# Fitting a nanobody to a charged sheet on Rpo11

How can a binder cover hydrophobic side chains without stranding the charges beside them? This site on Rpo11, a DNA-directed RNA polymerase subunit from Candidatus Micrarchaeota, is mostly β-strand, with aromatic and aliphatic residues lying among acidic and basic ones. All structures and binding outcomes here come from computation, not experiment.

Target sequence: MEVKVLAKEKNVLELELEGGDRSLAQVIAERLNQEKDVDFAAYKVDHPLVSDPRLYVRTKKGDPVKLVLDTLKEIKKEVADFRKQFVEISK

Starting nanobody: EVKLVESGGGLVQPGGSLRLSCAASGSTSGIFLMGWYRQTPGKQRDLVADISIVDREKYGDSVKGRFTISRDNTKNTVYLQMNSLKPEDTAVYYCYGASPGQNDYWGQGTQVTVSS

Backbone model:
């Protein structure tokens, strides 16, 4: 997967996740929409058989790049917690 | 709700030009992407062009350099200028709009036929 920045402005960020999974874009967008400083976040897949989702974020205030980074940190922590619990199951 | 109305389709000779219009009405403030797909019988809809909330344009490979998408000052109408038309551009052209929550909107379609 390769992350391409298509547009980067004060309150707007547009990304393309080349070769990325649409589920990743969906999770990021859903989490961003829960943030008070986010106006909206959404994703688009141009062709159902090709998984190159475009992610759109518009903020009311704050840097959309920072908000995406914070969201990724939260997801990373959740995956780490899941992996830790799964290690216990494997014993 | 959003309603999309296309216009400007028709019959044109190879090498000719057409201009499509798509007007959006209703609750349009959340639309972050507008554009055009086209479909030939028995095939999936293919992206022709779209324009984002920051006026970033994307084009399908087969139309780059020949088609131009634009938007009016109100952001509620998009245009597709189609130049140097070829028989393979013959299709039904659908206006498309996307809003948050995966609410995609489609127009009824307008036929474009390129034939001598």
């Amino acid at each position: 997967m390769e992350v391409k920045v298509l547009a980067k402005e004060k309150n707007v960020l547009e990304l393309e996740l080349e070769g990325g999974d649409r589920s990743l874009a969906q999770v990021i967008a859903e989490r961003l929409n829960q943030e008070k400083d986010v106006d909206f976040a959404a994703y688009k897949v141009d062709h159902p058989l090709v998984s190159d989702p475009r992610l759109y974020v518009r903020t009311k205030k704050g840097d959309p790049v920072k908000l995406v980074l914070d969201t990724l940190k939260e997801i990373k922590k959740e995956v780490a917690d899941f992996r830790k619990q799964f290690v216990e199951i494997s014993k | 709700e959003v309603k999309l109305v296309e216009s400007g389709g028709g019959l044109v000779q190879p090498g000719g030009s057409l201009r499509l219009s798509c007007a959006a009405s209703g609750s349009t403030s959340g639309i972050f992407l507008m554009g055009w797909y086209r479909q030939t019988p028995g095939k999936q809809r293919d992206l022709v062009a779209d324009i984002s909330i920051v006026d970033r344009e994307k084009y399908g490979d087969s139309v780059k350099g020949r088609f131009t998408i634009s938007r009016d000052n109100t952001k509620n109408t998009v245009y597709l200028q189609m130049n140097s038309l070829k028989p393979e551009d013959t299709a039904v052209y659908y206006c498309y709009g996307a809003s948050p929550g995966q609410n995609d909107y489609w127009g009824q379609g307008t036929q474009v036929t390129v034939s001598s």

Numbering runs sequentially along each chain, not by an antibody scheme. Every mutation is in the binder, and each mutant is made from and compared with the template, the best design so far.

## D50T and Y96V

Is D50T with Y96V a gain, a loss or neutral? A predicted loss. In the template, binder D50 in CDR2 forms a salt bridge with target R54, and Y96 in CDR3 rests against target K44. The mutant has no reliable pose; losing the charge, the ring or both could be responsible.

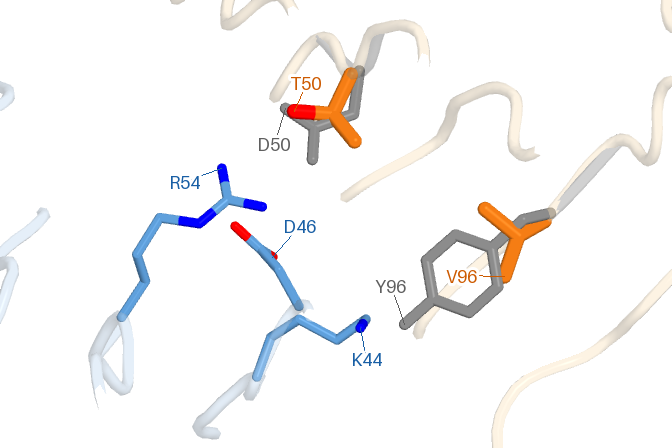
D50T and Y96V overlaid on the template's pose near target K44, D46 and R54, with old side chains gray, new ones orange and target residues blue. Throughout, dashed lines are the polar contacts of just the one model drawn; the text goes by what most predictions agree on, which may be fewer bonds.

## F32Q and Y96R

Does F32Q with Y96R disrupt association? Yes, the prediction is weaker association, with no dependable placement. Binder F32 in CDR1 lies against target F40, A42 and Y56. Glutamine probably suits that hydrophobic patch poorly, while arginine at 96 would bring positive charge toward target K44.

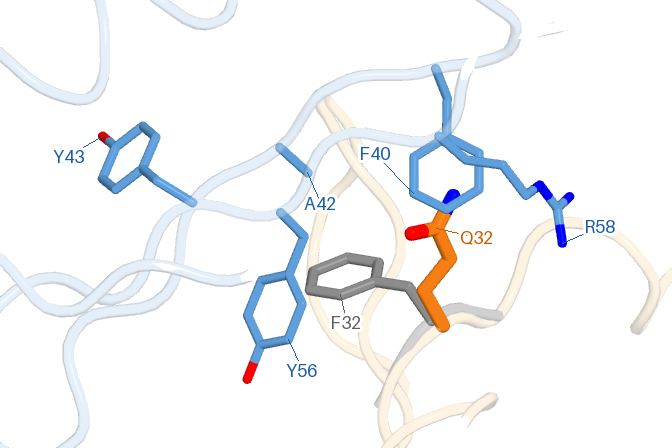
F32Q overlaid on the template's pose near target F40, A42 and Y56.

## L33F, I53Y and K58D

Can you order L33F, I53Y and K58D together without losing binding? No, predicted binding drops, and the pose is uncertain. Binder L33 touches target K44, and I53 meets target V12, F40 and R58; both grow bulkier. K58D reverses a charge that pairs with target E16 and D46, making repulsion a plausible contributor.

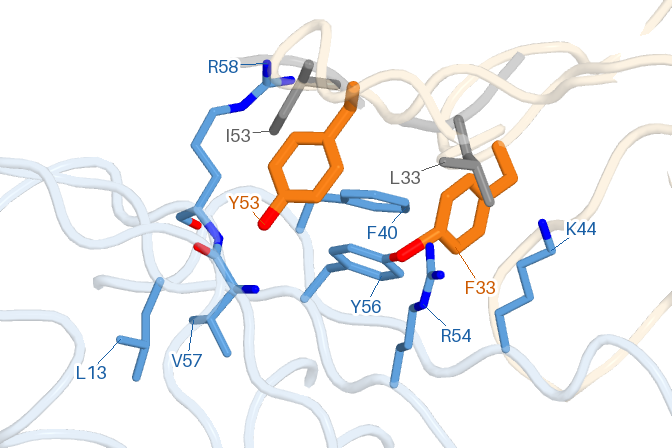
I53Y and L33F with target F40, K44, Y56 and R58.

## L33I and S52L

Suppose you introduce L33I and S52L: what happens? Computed binding decreases, leaving no trustworthy pose. Binder S52 in CDR2 hydrogen-bonds to target E14, which leucine's side chain cannot do. Isoleucine also moves the branch point of binder residue 33 beside target K44.

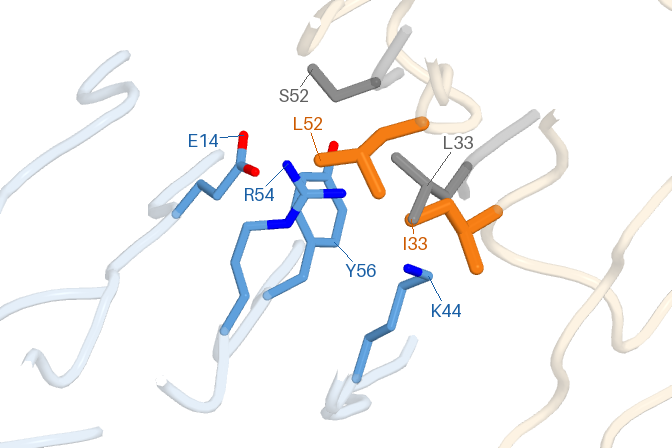
L33I and S52L with target E14, K44, R54 and Y56.

## D50S and Q102A

Do D50S and Q102A weaken or strengthen binding? They are predicted to weaken it, and the binder's position is unresolved. Serine gives up the salt bridge to target R54. Alanine removes the CDR3 glutamine that leans on target Y43 and hydrogen-bonds to its backbone. Either could matter.

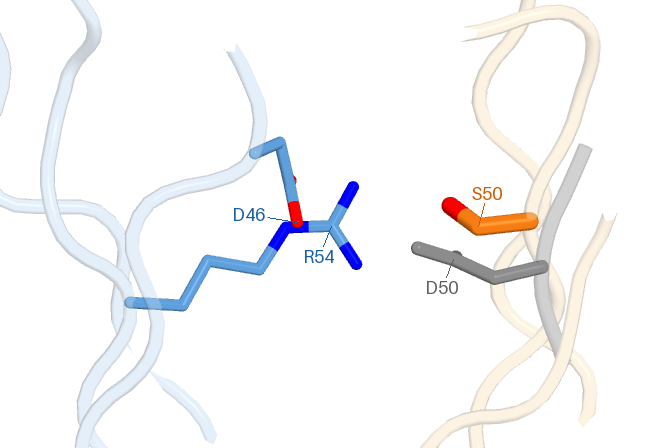
D50S with target D46 and R54.

## D50S, V54A and R56Y

Would you label D50S, V54A and R56Y a gain, a loss or neutral? A computed loss, without a credible pose. Besides removing the charge at binder 50, this mutant trims V54, which touches target E9 and V12, and replaces R56, which hydrogen-bonds to the backbone of target L6. Their effects cannot be separated here.

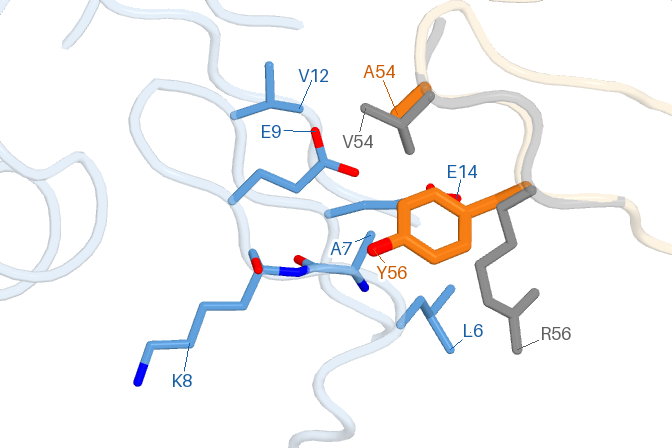
R56Y and V54A overlaid on the template's pose near target L6, E9 and V12.

## L33Q and P100M

Does L33Q with P100M disrupt association? Yes, modelled association suffers, and no clear pose emerges. Binder L33 offers a nonpolar surface to target K44, and P100 in CDR3 sits against target F40. Added polarity at the first or a longer, more flexible residue at the second may spoil the fit.

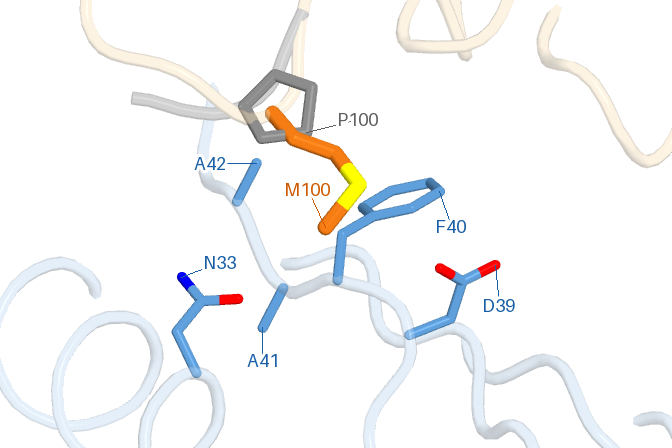
P100M overlaid on the template's pose near target F40, A41 and A42.

## V54T and R56Y

Is V54T with R56Y safe to order? Yes, predicted binding improves, and this mutant becomes the template. Threonine keeps valine's contacts with target E9 and V12, adds A7, and hydrogen-bonds to target E14 through both side chain and backbone. Binder Y56 still lies on target L6, without arginine's hydrogen bond, and framework L47 now touches target D46.

Threonine is valine's shape with a hydroxyl, which plausibly suits a spot where hydrocarbon meets carboxylate. The gain, though, belongs to the pair.

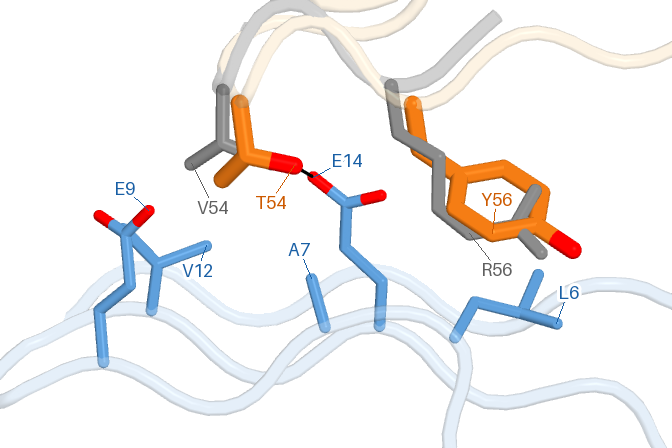
V54T and R56Y with target L6, A7, E9, V12 and E14.

## L33M and D104A

What happens if you introduce L33M and D104A? Predicted binding stays about level, so the template is kept. Methionine still touches target K44 but trades target Y56 for R54. Binder D104 in CDR3 loses its salt bridge to K44, while binder D50 and Y37 gain polar bonds to that lysine, perhaps compensating. Binder I53 and T54 slip off target V12.

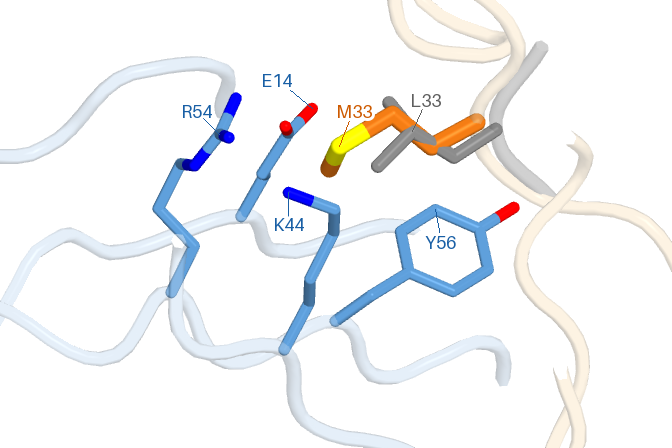
L33M with target K44, R54 and Y56.

## Y56L and K58V

Do Y56L and K58V weaken or strengthen binding? They weaken it greatly in the prediction, with no reliable pose. Leucine offers target L6 less surface than tyrosine does. Valine cannot replace lysine's salt bridges to target E16 and D46, and may leave those acids unpartnered.

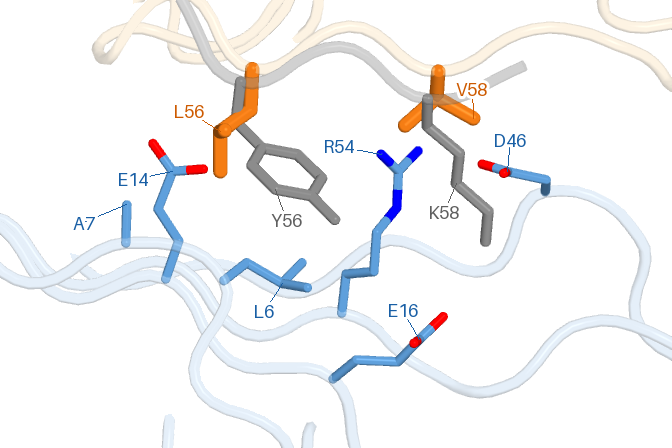
K58V and Y56L with target L6, E16, D46 and R54.

## S52K, K58Y and P100S

Are S52K, K58Y and P100S a gain, a loss or neutral? A large predicted loss, with placement in doubt. Lysine at 52 could in principle pair with target E14, but may be too long for serine's place. The mutant also gives up the salt bridges of binder K58 and the proline against target F40.

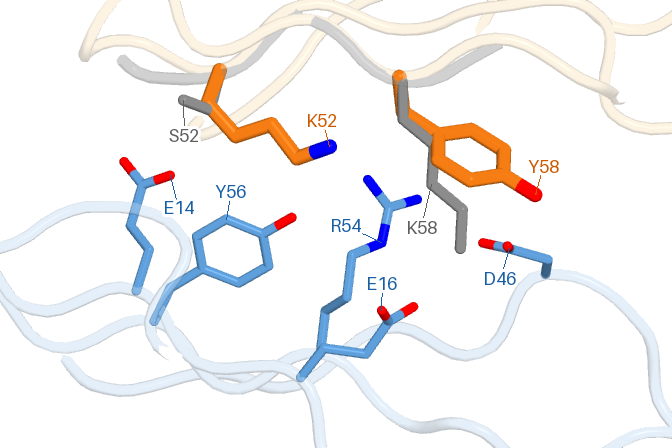
K58Y and S52K overlaid on the template's pose near target E14, E16 and D46.

## Y56R and P100A

Does Y56R with P100A disrupt association? Yes, computed association is weaker. Arginine still touches target L6, and alanine still touches target F40. Elsewhere, binder Y37 and L47 lose their hold on target D46, and the backbone of binder T54 releases target E14. This hints that tyrosine or proline helps seat the whole binder.

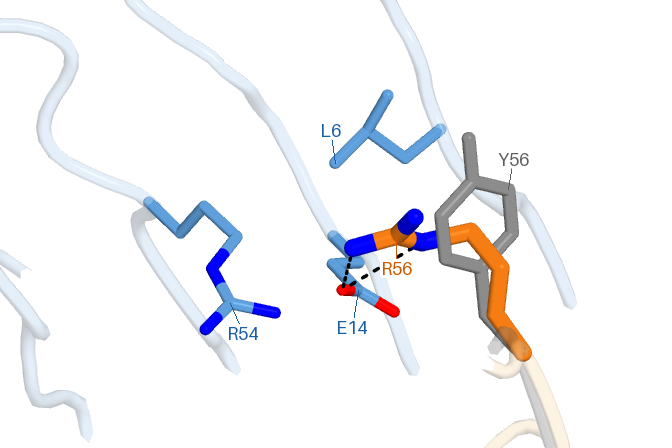
Y56R with target L6, E14 and R54.

## I53P and T54Y

Can you order I53P with T54Y without worry? No, predicted binding falls sharply, and the pose is undetermined. Proline replaces the isoleucine on target V12 and constrains the CDR2 backbone. Tyrosine is probably too large to reproduce threonine's close hydrogen bonding with target E14.

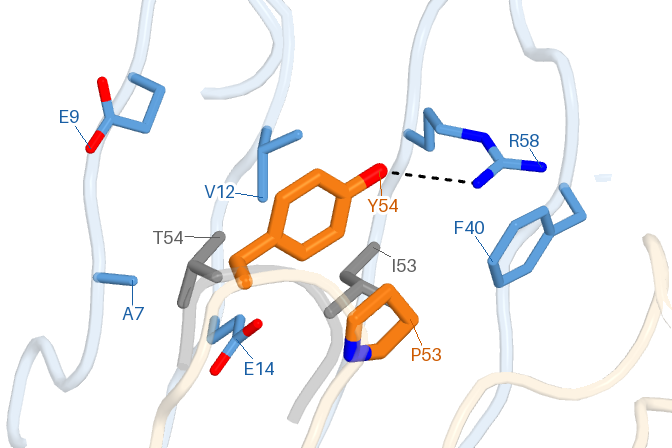
T54Y and I53P with target A7, E9, V12 and E14.

## F32Y and P100T

Suppose you make F32Y and P100T: what follows? Modelled binding increases, making this the template. Tyrosine retains the contacts with target F40, A42 and Y56, and threonine stays on F40. Binder I53 regains F40, Q102 reaches target A42, and Y37 exchanges its hydrogen bond to target D46 for one to K44. The L47 contact and the T54 backbone bond disappear. The gain may reflect resettling, but the contacts give no clear cause.

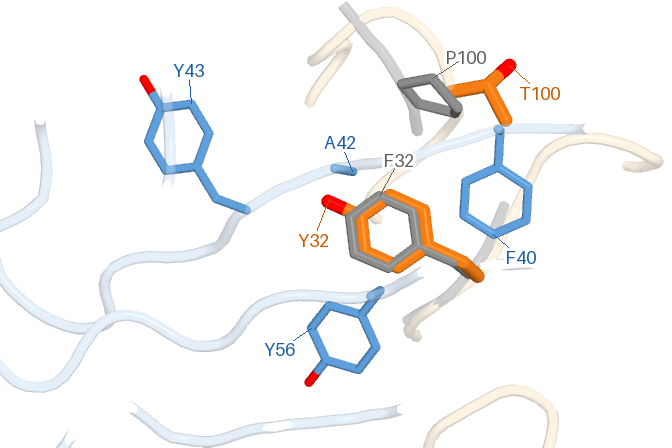
F32Y and P100T with target F40, A42, Y43 and Y56.

## Y32F, L33F and T54L

Do Y32F, L33F and T54L weaken or strengthen binding? The prediction is far weaker binding, without a dependable pose. Y32F keeps a ring for the target F40 patch. L33F may crowd target K44 and Y56, while T54L removes the hydroxyl that serves target E14.

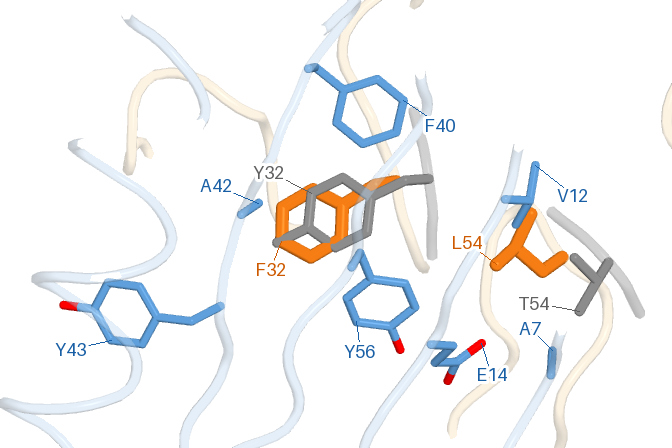
T54L and Y32F with target V12, E14, F40 and Y56.

## T54L and Y56R

Is T54L with Y56R a gain, a loss or neutral? A large computed loss, and the binder cannot be placed with confidence. Leucine is bulkier than threonine and offers target E14 no side-chain hydrogen bond; arginine replaces the ring on target L6. Both mutants with T54L fare badly, though neither isolates it.

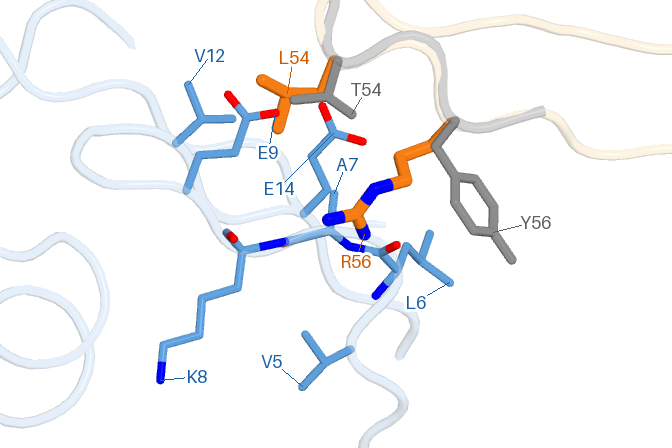
T54L and Y56R overlaid on the template's pose near target L6, V12 and E14.

## Y32F, I53F and A98L

Do Y32F, I53F and A98L disrupt association? No, predicted association improves, and all three enter the template. Binder F32 keeps tyrosine's contacts. F53 holds target V12 and F40 and extends to target Y56 and R58. In CDR3, L98 reaches target K44, where alanine had no lasting contact.

Binder Y37 recovers its bond to the target D46 backbone, although L33 leaves target Y56 and T54 leaves target E9 and V12. The added hydrophobic coverage plausibly outweighs those losses, but no single mutation can claim the credit.

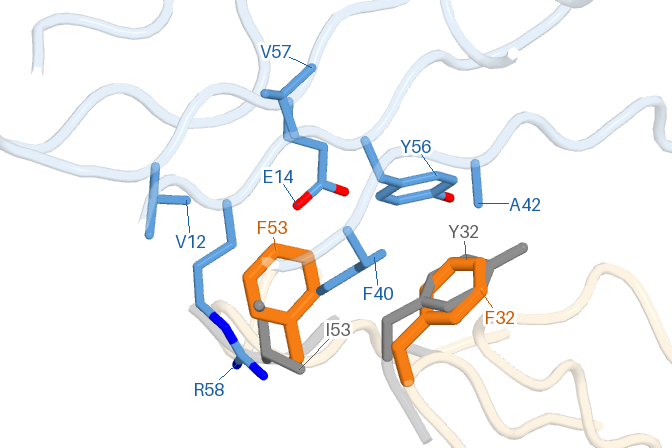
I53F and Y32F with target V12, F40, A42, Y56 and R58.

## F53R, Y56F and T100L

Are F53R, Y56F and T100L safe to order? No, predicted binding drops steeply, with no convincing pose. Arginine would put charge against target V12 and F40, near the like-charged R58. The loss of a hydroxyl near target L6, or a bulkier residue on F40, could also contribute.

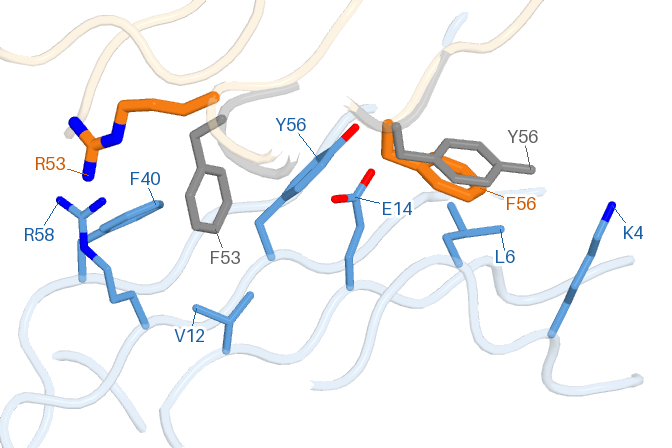
F53R and Y56F overlaid on the template's pose near target L6, V12, F40 and R58.

## F32P, S52Y and Y56P

What happens with F32P, S52Y and Y56P? Computed binding decreases greatly, and the pose is unresolved. The prolines remove the rings resting on target F40 and L6 and may distort both loops. Tyrosine could also crowd serine's place beside target E14.

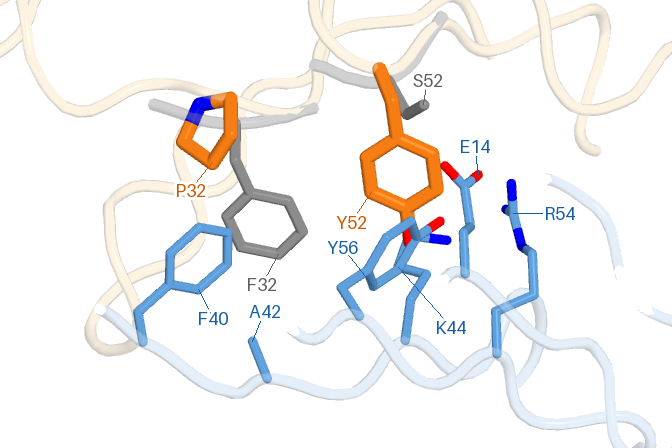
S52Y and F32P overlaid on the template's pose near target E14, F40, A42 and Y56.

## What this target wants

The best design carries I53F, V54T, R56Y, A98L and P100T. It is predicted to bind far better than the starting nanobody, with a confidently modelled interface.

Final sequence: EVKLVESGGGLVQPGGSLRLSCAASGSTSGIFLMGWYRQTPGKQRDLVADISFTDYEKYGDSVKGRFTISRDNTKNTVYLQMNSLKPEDTAVYYCYGLSTGQNDYWGQGTQVTVSS

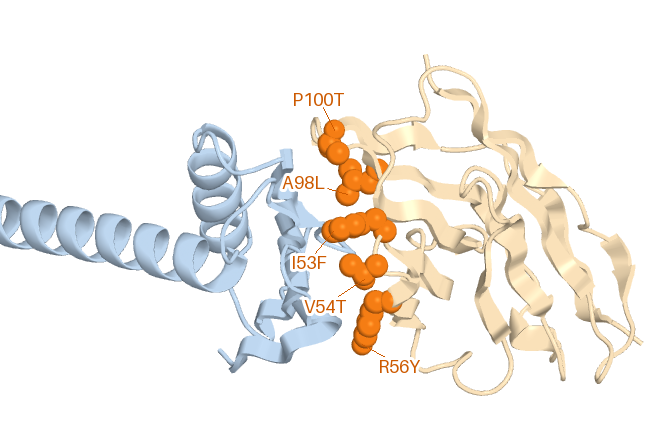
The final complex, with the target pale blue, the binder pale orange and side chains that differ from the start as orange spheres.

The predictions favor aromatic rings at binder 32 and 53, covering target F40 and Y56, and tyrosine at binder 56 against target L6. Target E14 is best served by small hydroxyl residues, binder S52 and T54. Binder L33, Y96 and L98 flank target K44, with Y37 supplying a hydrogen bond, while T100 and Q102 meet target F40, A42 and Y43.

They also favor keeping binder D50 paired with target R54, and K58 with target E16 and D46, despite the like charges nearby. Designs to avoid, by these predictions, remove those pairs, add bulk at binder 52 or 54, or put proline or strongly polar side chains at 32 or 53. Because every mutant combines mutations, these preferences are inferences.